# Designing a minibinder against a MerR family regulator

The binder covers a largely helical surface on a MerR family transcriptional regulator from Actinomycetes, where leucines, valines and aromatic residues lie among charged side chains, several of them arginines. The target sequence may represent a single domain of the protein.

Target sequence: MPLARIDALLHAQPAEFAAAVTGIDAALQRKIDQLTEYRRRITDLAGGESLVLPPDVVAILNRMRSLGVSERRVRLERDAWILMQALDPHVMPQRIREKNAGLDDPETMRLYLACDQSVDWDPHDPRLDRLIDDLDAWEIQHERDNNRAGHLKLVSSRISEASPAWQRIVDALAHRAKQRRPAGHDNAPPP

The starting design is a minibinder of 64 residues with three helices.

Starting sequence: SRAERALRALVDLLNFLKEYPDGDPDGDDESFKEAFEEHVDALEENGVSSRYISELLMSYFFWR

Predicted structure:
Amino acid sequence: MPLARIDALLHAQPAEFAAAVTGIDAALQRKIDQLTEYRRRITDLAGGESLVLPPDVVAILNRMRSLGVSERRVRLERDAWILMQALDPHVMPQRIREKNAGLDDPETMRLYLACDQSVDWDPHDPRLDRLIDDLDAWEIQHERDNNRAGHLKLVSSRISEASPAWQRIVDALAHRAKQRRPAGHDNAPPP
Amino acid sequence: SRAERALRALVDLLNFLKEYPDGDPDGDDESFKEAFEEHVDALEENGVSSRYISELLMSYFFWR
């Protein structure tokens, strides 16, 4: 994607996004232009997110920066929060609590940072073996593998074009999770 | 504009995923898979890169 197209996606301000969700008309374009100008000014002041996101979310984004998360990842996170606020504002308090709990946990953050760094690794990079082991152990400890098998298969079909390393991670985690489940098990645990 | 269409396509994808919280756990629902791919195609047609889409989906399901 050209830089101009990537920048256009990053221009998607919460207020602009909310307008697009509720309808598309000529007034939307004028809001886009105004918010683009605002974004530039506020970005120069090191905090364009504060205009349209709750203070608690802005604090999350700043904390991610201080913990060493790449600016690419932080901008993607910002975009995800903007979407969530527009689509599902009622879940925001819970999602904020969950994110802060993850940021508070050094092991969770170590794994998050490793995943962020791995996006461009060669899929045969031996560091992926260790990362997969650590993620699998983390998922077992947090009992997360039961919630995502169906969506992981879908994401896996798309990941190969963007990050072969991430495809390897997702496929390996799905494989290990499946091997832990008893044969023939669907909805209920075996006796 | 193209940016507006991309935002609408993102909203549509996320709403689709919310309506199917289990997705396709057995990997054999062709109607679900086709609908998912139509949403992804709409994003790509409006200039959203496969990498951005994959990272957003990973964030939604993995990294939240």

All structures and binding effects described here are computed, and none has been measured. Each trial mutates the working design, meaning the best design so far, and is compared with it. Mutations always refer to the binder.

## Helices 1 and 2 beside the target's H151 and L154

Trial 1 makes K33R in helix 2, where the lysine has no stable contact with the target. With the arginine in place, the binder is predicted to match the working design. R33 lies against the target's L154, but the pose shifts and binder G23 loses its backbone hydrogen bond to the target's H151. The gain and loss may cancel, and K33 stays.

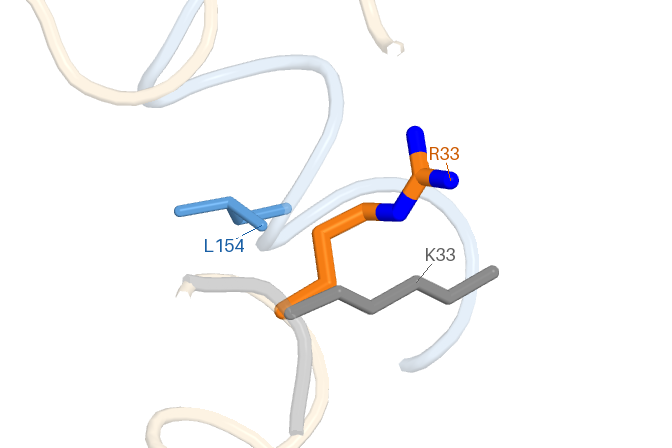
K33R beside the target's L154, with the old binder laid onto the new pose, the old side chain in gray, the new one in orange and target residues in blue. Here and below, any dashes link polar atoms that lie close in one sampled model; only those that persist from model to model count as bonds in the text.

Trial 2 makes Y20F in helix 1, at a tyrosine that forms a backbone hydrogen bond with the target's H151. The predicted change in binding is essentially nil. F20 keeps the bond, which does not use the tyrosine hydroxyl, so that group appears dispensable in this pose. Y20 is retained.

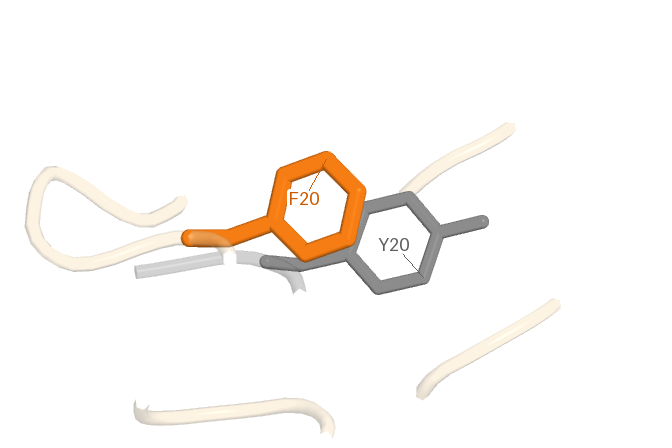
Y20F, with no target residue close enough to be drawn.

## Helix 3 and the neighboring face of helix 1

Trial 3 makes E55A in helix 3. The glutamate rests against the target's R72, L76 and W166 and forms a salt bridge with R72. Set against the working design, the variant is computed to be about equivalent. Of those partners, A55 keeps only L76. The pose shifts, costing the hydrogen bonds of binder G23 and S54 and the contact of M58 with the target's W166, while binder L56 and Y60 reach the target's D79 and M84. The salt bridge seems expendable, perhaps because this repacking compensates, but E55 stays.

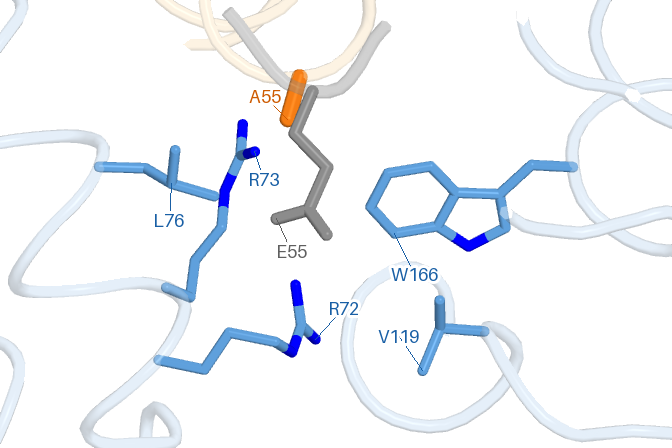
E55A with the target's R72, R73, L76, V119 and W166.

Trial 4 makes M58Y. The methionine occupies a hydrophobic pocket formed by the target's V155, I159, W166 and V170. Predicted affinity stays level. Y58 keeps W166 and V170 and trades the other two for C115, while binder W63 reaches the target's W138 and binder R64 gains a backbone hydrogen bond with R144. The pocket appears to have room for a ring, though tyrosine alone brings no advantage and is not adopted here.

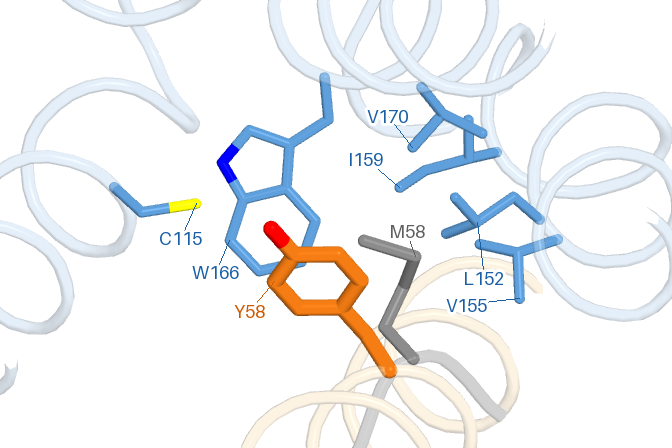
M58Y among the target's C115, L152, V155, I159, W166 and V170.

Trial 5 combines V48I, E55D and W63A. V48 is a loop residue without a stable target contact, E55 pairs with the target's R72, and W63 lies against the target's Y112 and C115. The modelled interface is likely worse than that of the working design. No reliable pose emerges, so the new contacts are unknown. Since position 55 tolerates alanine, losing the large tryptophan surface is a plausible cause, although aspartate also favors a helix less than glutamate or alanine does. All three mutations are dropped.

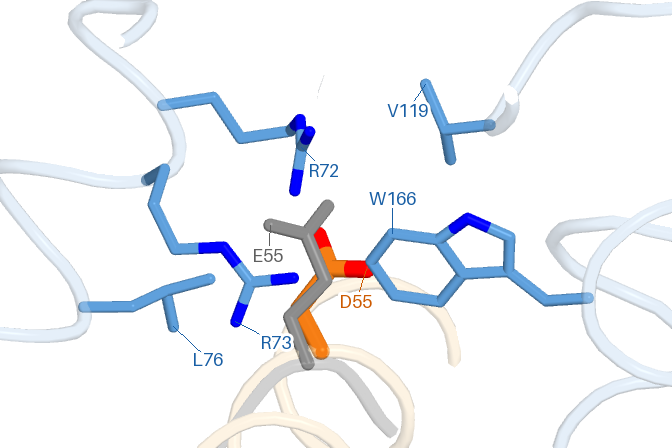
E55D with the target's R72, R73, L76, V119 and W166.

Trial 6 combines L7F, N15R and M58Y. In helix 1, L7 makes no lasting target contact and N15 only grazes the target's L87, while M58 sits in its pocket. With these mutations, the binder is predicted to outperform the working design, and all three are carried forward.

F7 now lies on the target's L83 and A86, R15 on L87, and Y58 on V155, W166 and V170. The pose shifts, adding contacts for binder S54, E55 and F62 but breaking the salt bridge between binder R51 and the target's D120. Because M58Y alone is neutral, the gain may come from helix 1, where a ring and the long aliphatic stem of arginine can cover more nonpolar surface. Neither of those mutations is tested alone.

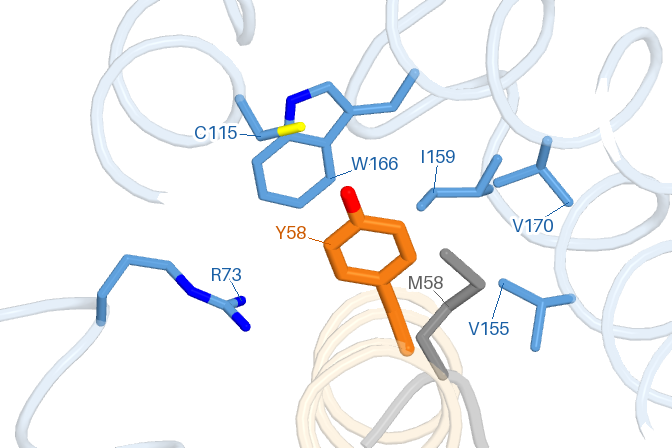
M58Y among the target's R73, C115, V155, I159, W166 and V170.

Trial 7 combines A3Y, P21A and E55P. A3 only skims the target's R40, P21 lightly brushes its N147 and H151, and E55 pairs with its R72 while touching L76 and A162. The predicted change in binding is a large decrease. The binder takes a different pose, in which Y3 has no stable contact, A21 grazes the target's R148 and P55 touches only L76. Proline lacks the amide hydrogen that a helix needs, so distortion of helix 3 is a likely explanation, though the other mutations may contribute. The set is discarded.

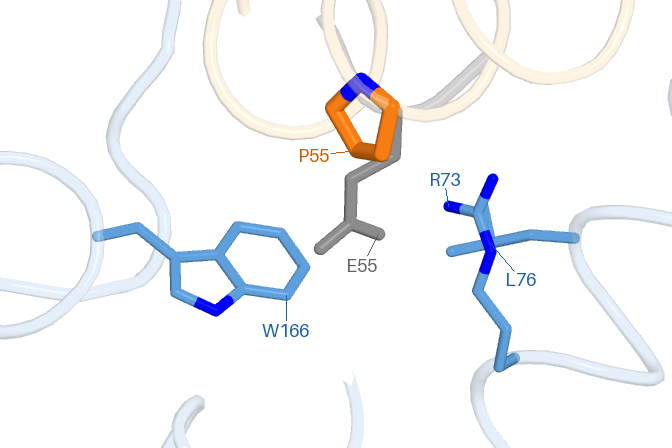
E55P with the target's R73, L76 and W166, the old binder laid onto the new pose.

Trial 8 pairs P21R with Y58F. P21 sits just within reach of the target's N147 and H151, and Y58 contacts its V155, W166 and V170. Compared with the working design, the variant is computed to be better, and both mutations are kept.

R21 only brushes H151, while F58 settles against C115, W166 and V170. In the shifted pose, binder D29 reaches the target's L154 and binder F32 and F36 reach V155. Binder K18 loses its salt bridge, Y20 its backbone hydrogen bond and F36 its contact with L154. A ring without a hydroxyl may suit the nonpolar pocket better, and removing the proline may relax the end of helix 1, but the trial cannot separate these effects.

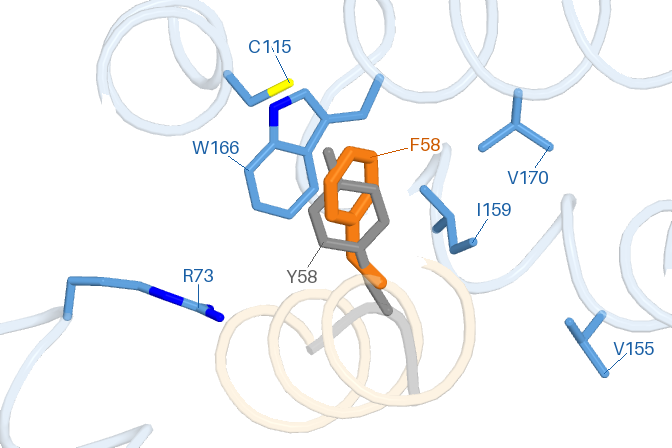
Y58F among the target's R73, C115, V155, I159, W166 and V170.

## Side chains facing the target's H151 to R158 stretch and D79

Trial 9 pairs R21L with F36L. R21 has only a glancing contact with the target's H151, and F36, in helix 2, lies against its V155 and R158. Predicted affinity holds about steady. L21 rests on H151, and L36 keeps V155 but gives up R158. As the pose shifts, binder Y20, R51 and L57 gain contacts and F61 loses a backbone hydrogen bond to the target's R148. Leucine probably preserves enough of the nonpolar contact at position 36, but neither mutation is adopted.

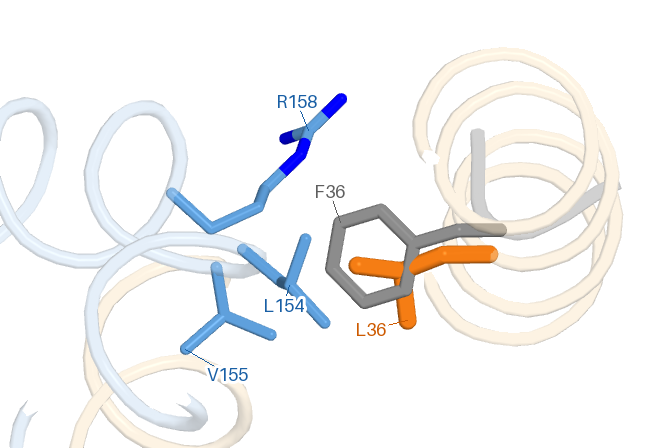
F36L beside the target's L154, V155 and R158.

Trial 10 makes Y52P in helix 3. The tyrosine lies against the target's L76 and D79 and hydrogen bonds to D79. The modelled interface is likely far worse than that of the working design, and no dependable pose is found. Proline removes both the ring and its hydroxyl and may also disturb the helix, so the loss could reflect side chain, backbone or both. Y52 stays.

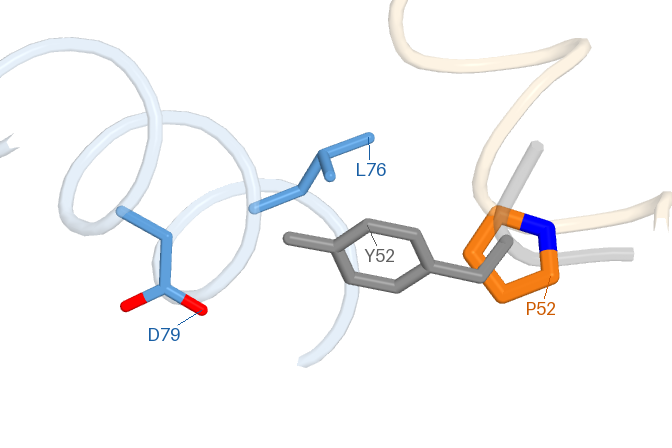
Y52P beside the target's L76 and D79.

Trial 11 pairs R15M with F36E. R15 rests on the target's L87, and F36 on its V155 and R158. With this pair, the binder is predicted to underperform the working design by a wide margin. M15 still covers L87, whereas E36 leaves both former partners and hydrogen bonds to the target's S157. The pose shifts, restoring the salt bridge of binder K18 to the target's D88 and removing the backbone bond of binder F61. A carboxylate in place of a nonpolar contact is the more likely cause, even with the target's R158 nearby, though it is not isolated. Both mutations are dropped.

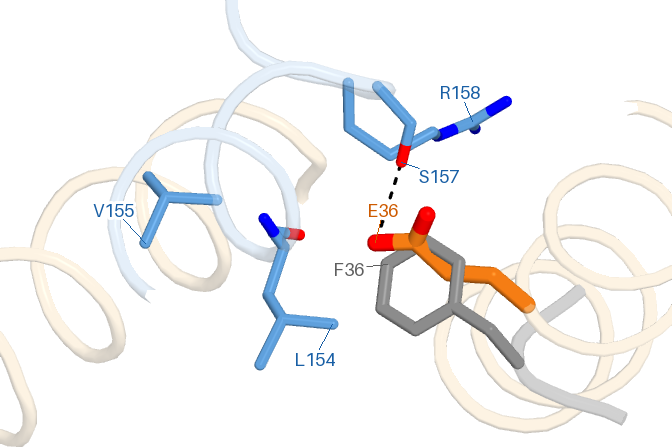
F36E with the target's L154, V155, S157 and R158.

Trial 12 combines R8K, R21Q and D29V. R8 grazes the target's L45, R21 grazes its H151, and the loop residue D29 lies on its L154. No appreciable change in binding is predicted. K8 has no stable contact, Q21 rests on H151, and V29 keeps L154, which binder Y20 now also touches. These positions seem tolerant, and position 21 shows no particular need for a positive charge. The working design is unchanged.

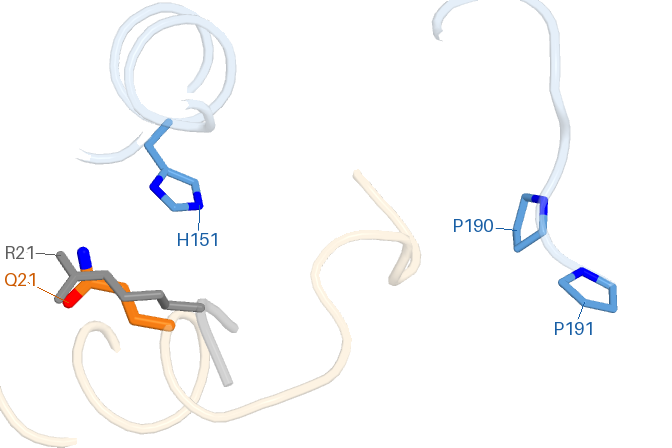
R21Q with the target's H151, P190 and P191.

Trial 13 pairs K33L with F36Y. By now K33 lies against the target's L154, while F36 contacts its V155 and R158. Against the working design, the variant is computed to be worse. L33 hardly reaches L154, and Y36 keeps only V155. In the shifted pose, binder Y20 and F62 gain contacts, but F61 loses both V155 and its backbone bond. That bond and the R158 contact are also lost in the neutral trial 9, so they do not explain the drop. The added hydroxyl or the shorter reach at position 33 may matter, and neither mutation is kept.

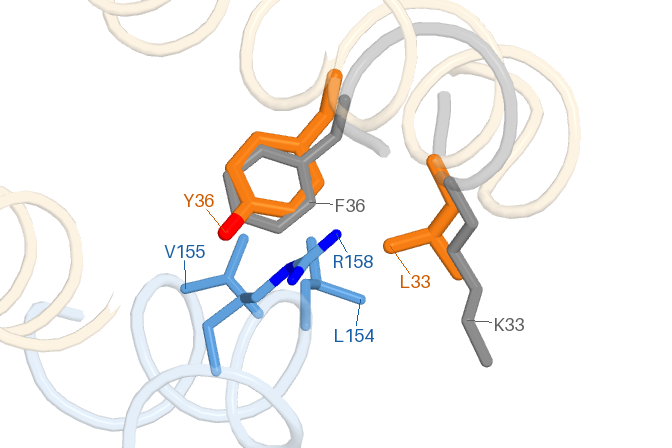
F36Y and K33L beside the target's L154, V155 and R158.

## Helix 1, helix 2 and the loop between them

Trial 14 combines F7I, Y20H and E37R. F7 covers the target's I82, L83 and A86, Y20 rests on its H151, and E37 forms a salt bridge with its R158. Predicted affinity falls sharply. I7 and R37 make no stable target contacts, while H20 forms a backbone hydrogen bond with H151. The pose shifts, and binder R15 and Y52 lose their packing against the target's L87 and D79. Isoleucine appears too short to replace the ring, and R37 puts a like charge where R158 had a partner. Either could contribute, and the set is rejected.

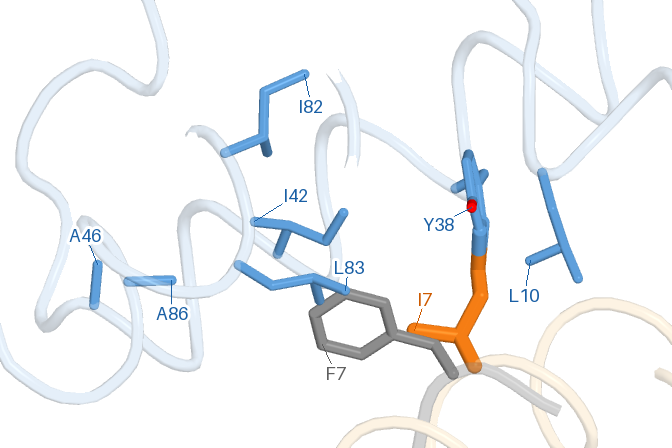
F7I with the target's L10, Y38, I42, A46, I82, L83 and A86.

Trial 15 makes G27P in the loop between helices 1 and 2, where the glycine has no lasting target contact. The modelled interface is likely better than that of the working design, and the mutation is kept.

P27 lies against the target's G150, whose lack of a side chain permits a close approach. With a shift in pose, binder R21 settles on the target's H151, D24 hydrogen bonds to it, and Y20 reaches L154, while binder D29 and F32 lose their packing contacts. Proline probably stiffens the loop in a shape that fits this surface.

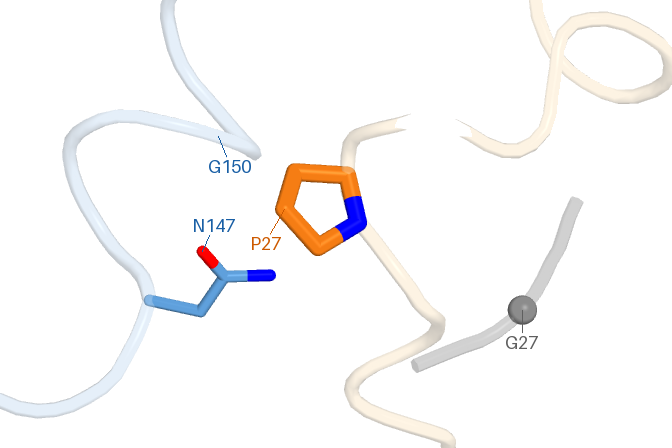
G27P near the target's N147 and G150, with the old binder laid onto the new pose.

## The resulting complex

The best design overall comes from trial 15 and differs from the start by L7F, N15R, P21R, G27P and M58F. It is predicted to bind far better than the starting design, and its interface is modelled with confidence.

Final sequence: SRAERAFRALVDLLRFLKEYRDGDPDPDDESFKEAFEEHVDALEENGVSSRYISELLFSYFFWR

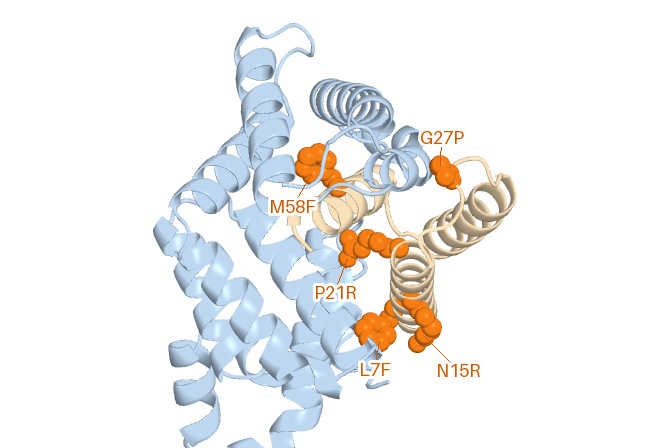
The whole final complex, with the target in pale blue, the binder in pale orange and side chains that differ from the start as orange spheres.

## What this target wants from a binder

The predictions favor an intact helix 3 rich in aromatic side chains. Binder F58 fills the pocket of the target's C115, I159, W166 and V170, and Y52 offers a ring to L76 and a hydrogen bond to D79. Binder W63 covers the target's L111, Y112, C115 and W138. Binder F61 and F62 extend this surface toward the target's L152, though neither is varied.

On helix 1, the favored designs place a large hydrophobic residue at position 7, over the target's L83 and A86, and a long side chain at 15, over L87. On helix 2, they carry a nonpolar residue at 36, phenylalanine or leucine, against the target's V155, and acidic residues at 37 and 44 facing R158. These preferences rest on combined mutations, and position 44 is untested. The clearest single gain is proline at loop position 27, against the target's G150.

Binder positions 8, 21 and 29 appear permissive, and the salt bridge at 55 seems optional. The predictions argue against proline in helix 3, a charged or hydroxyl-bearing side chain at 36, a positive charge at 37, and smaller residues at 7 or 63. Extra contacts alone are a poor guide, since several variants gain them without any predicted improvement in binding.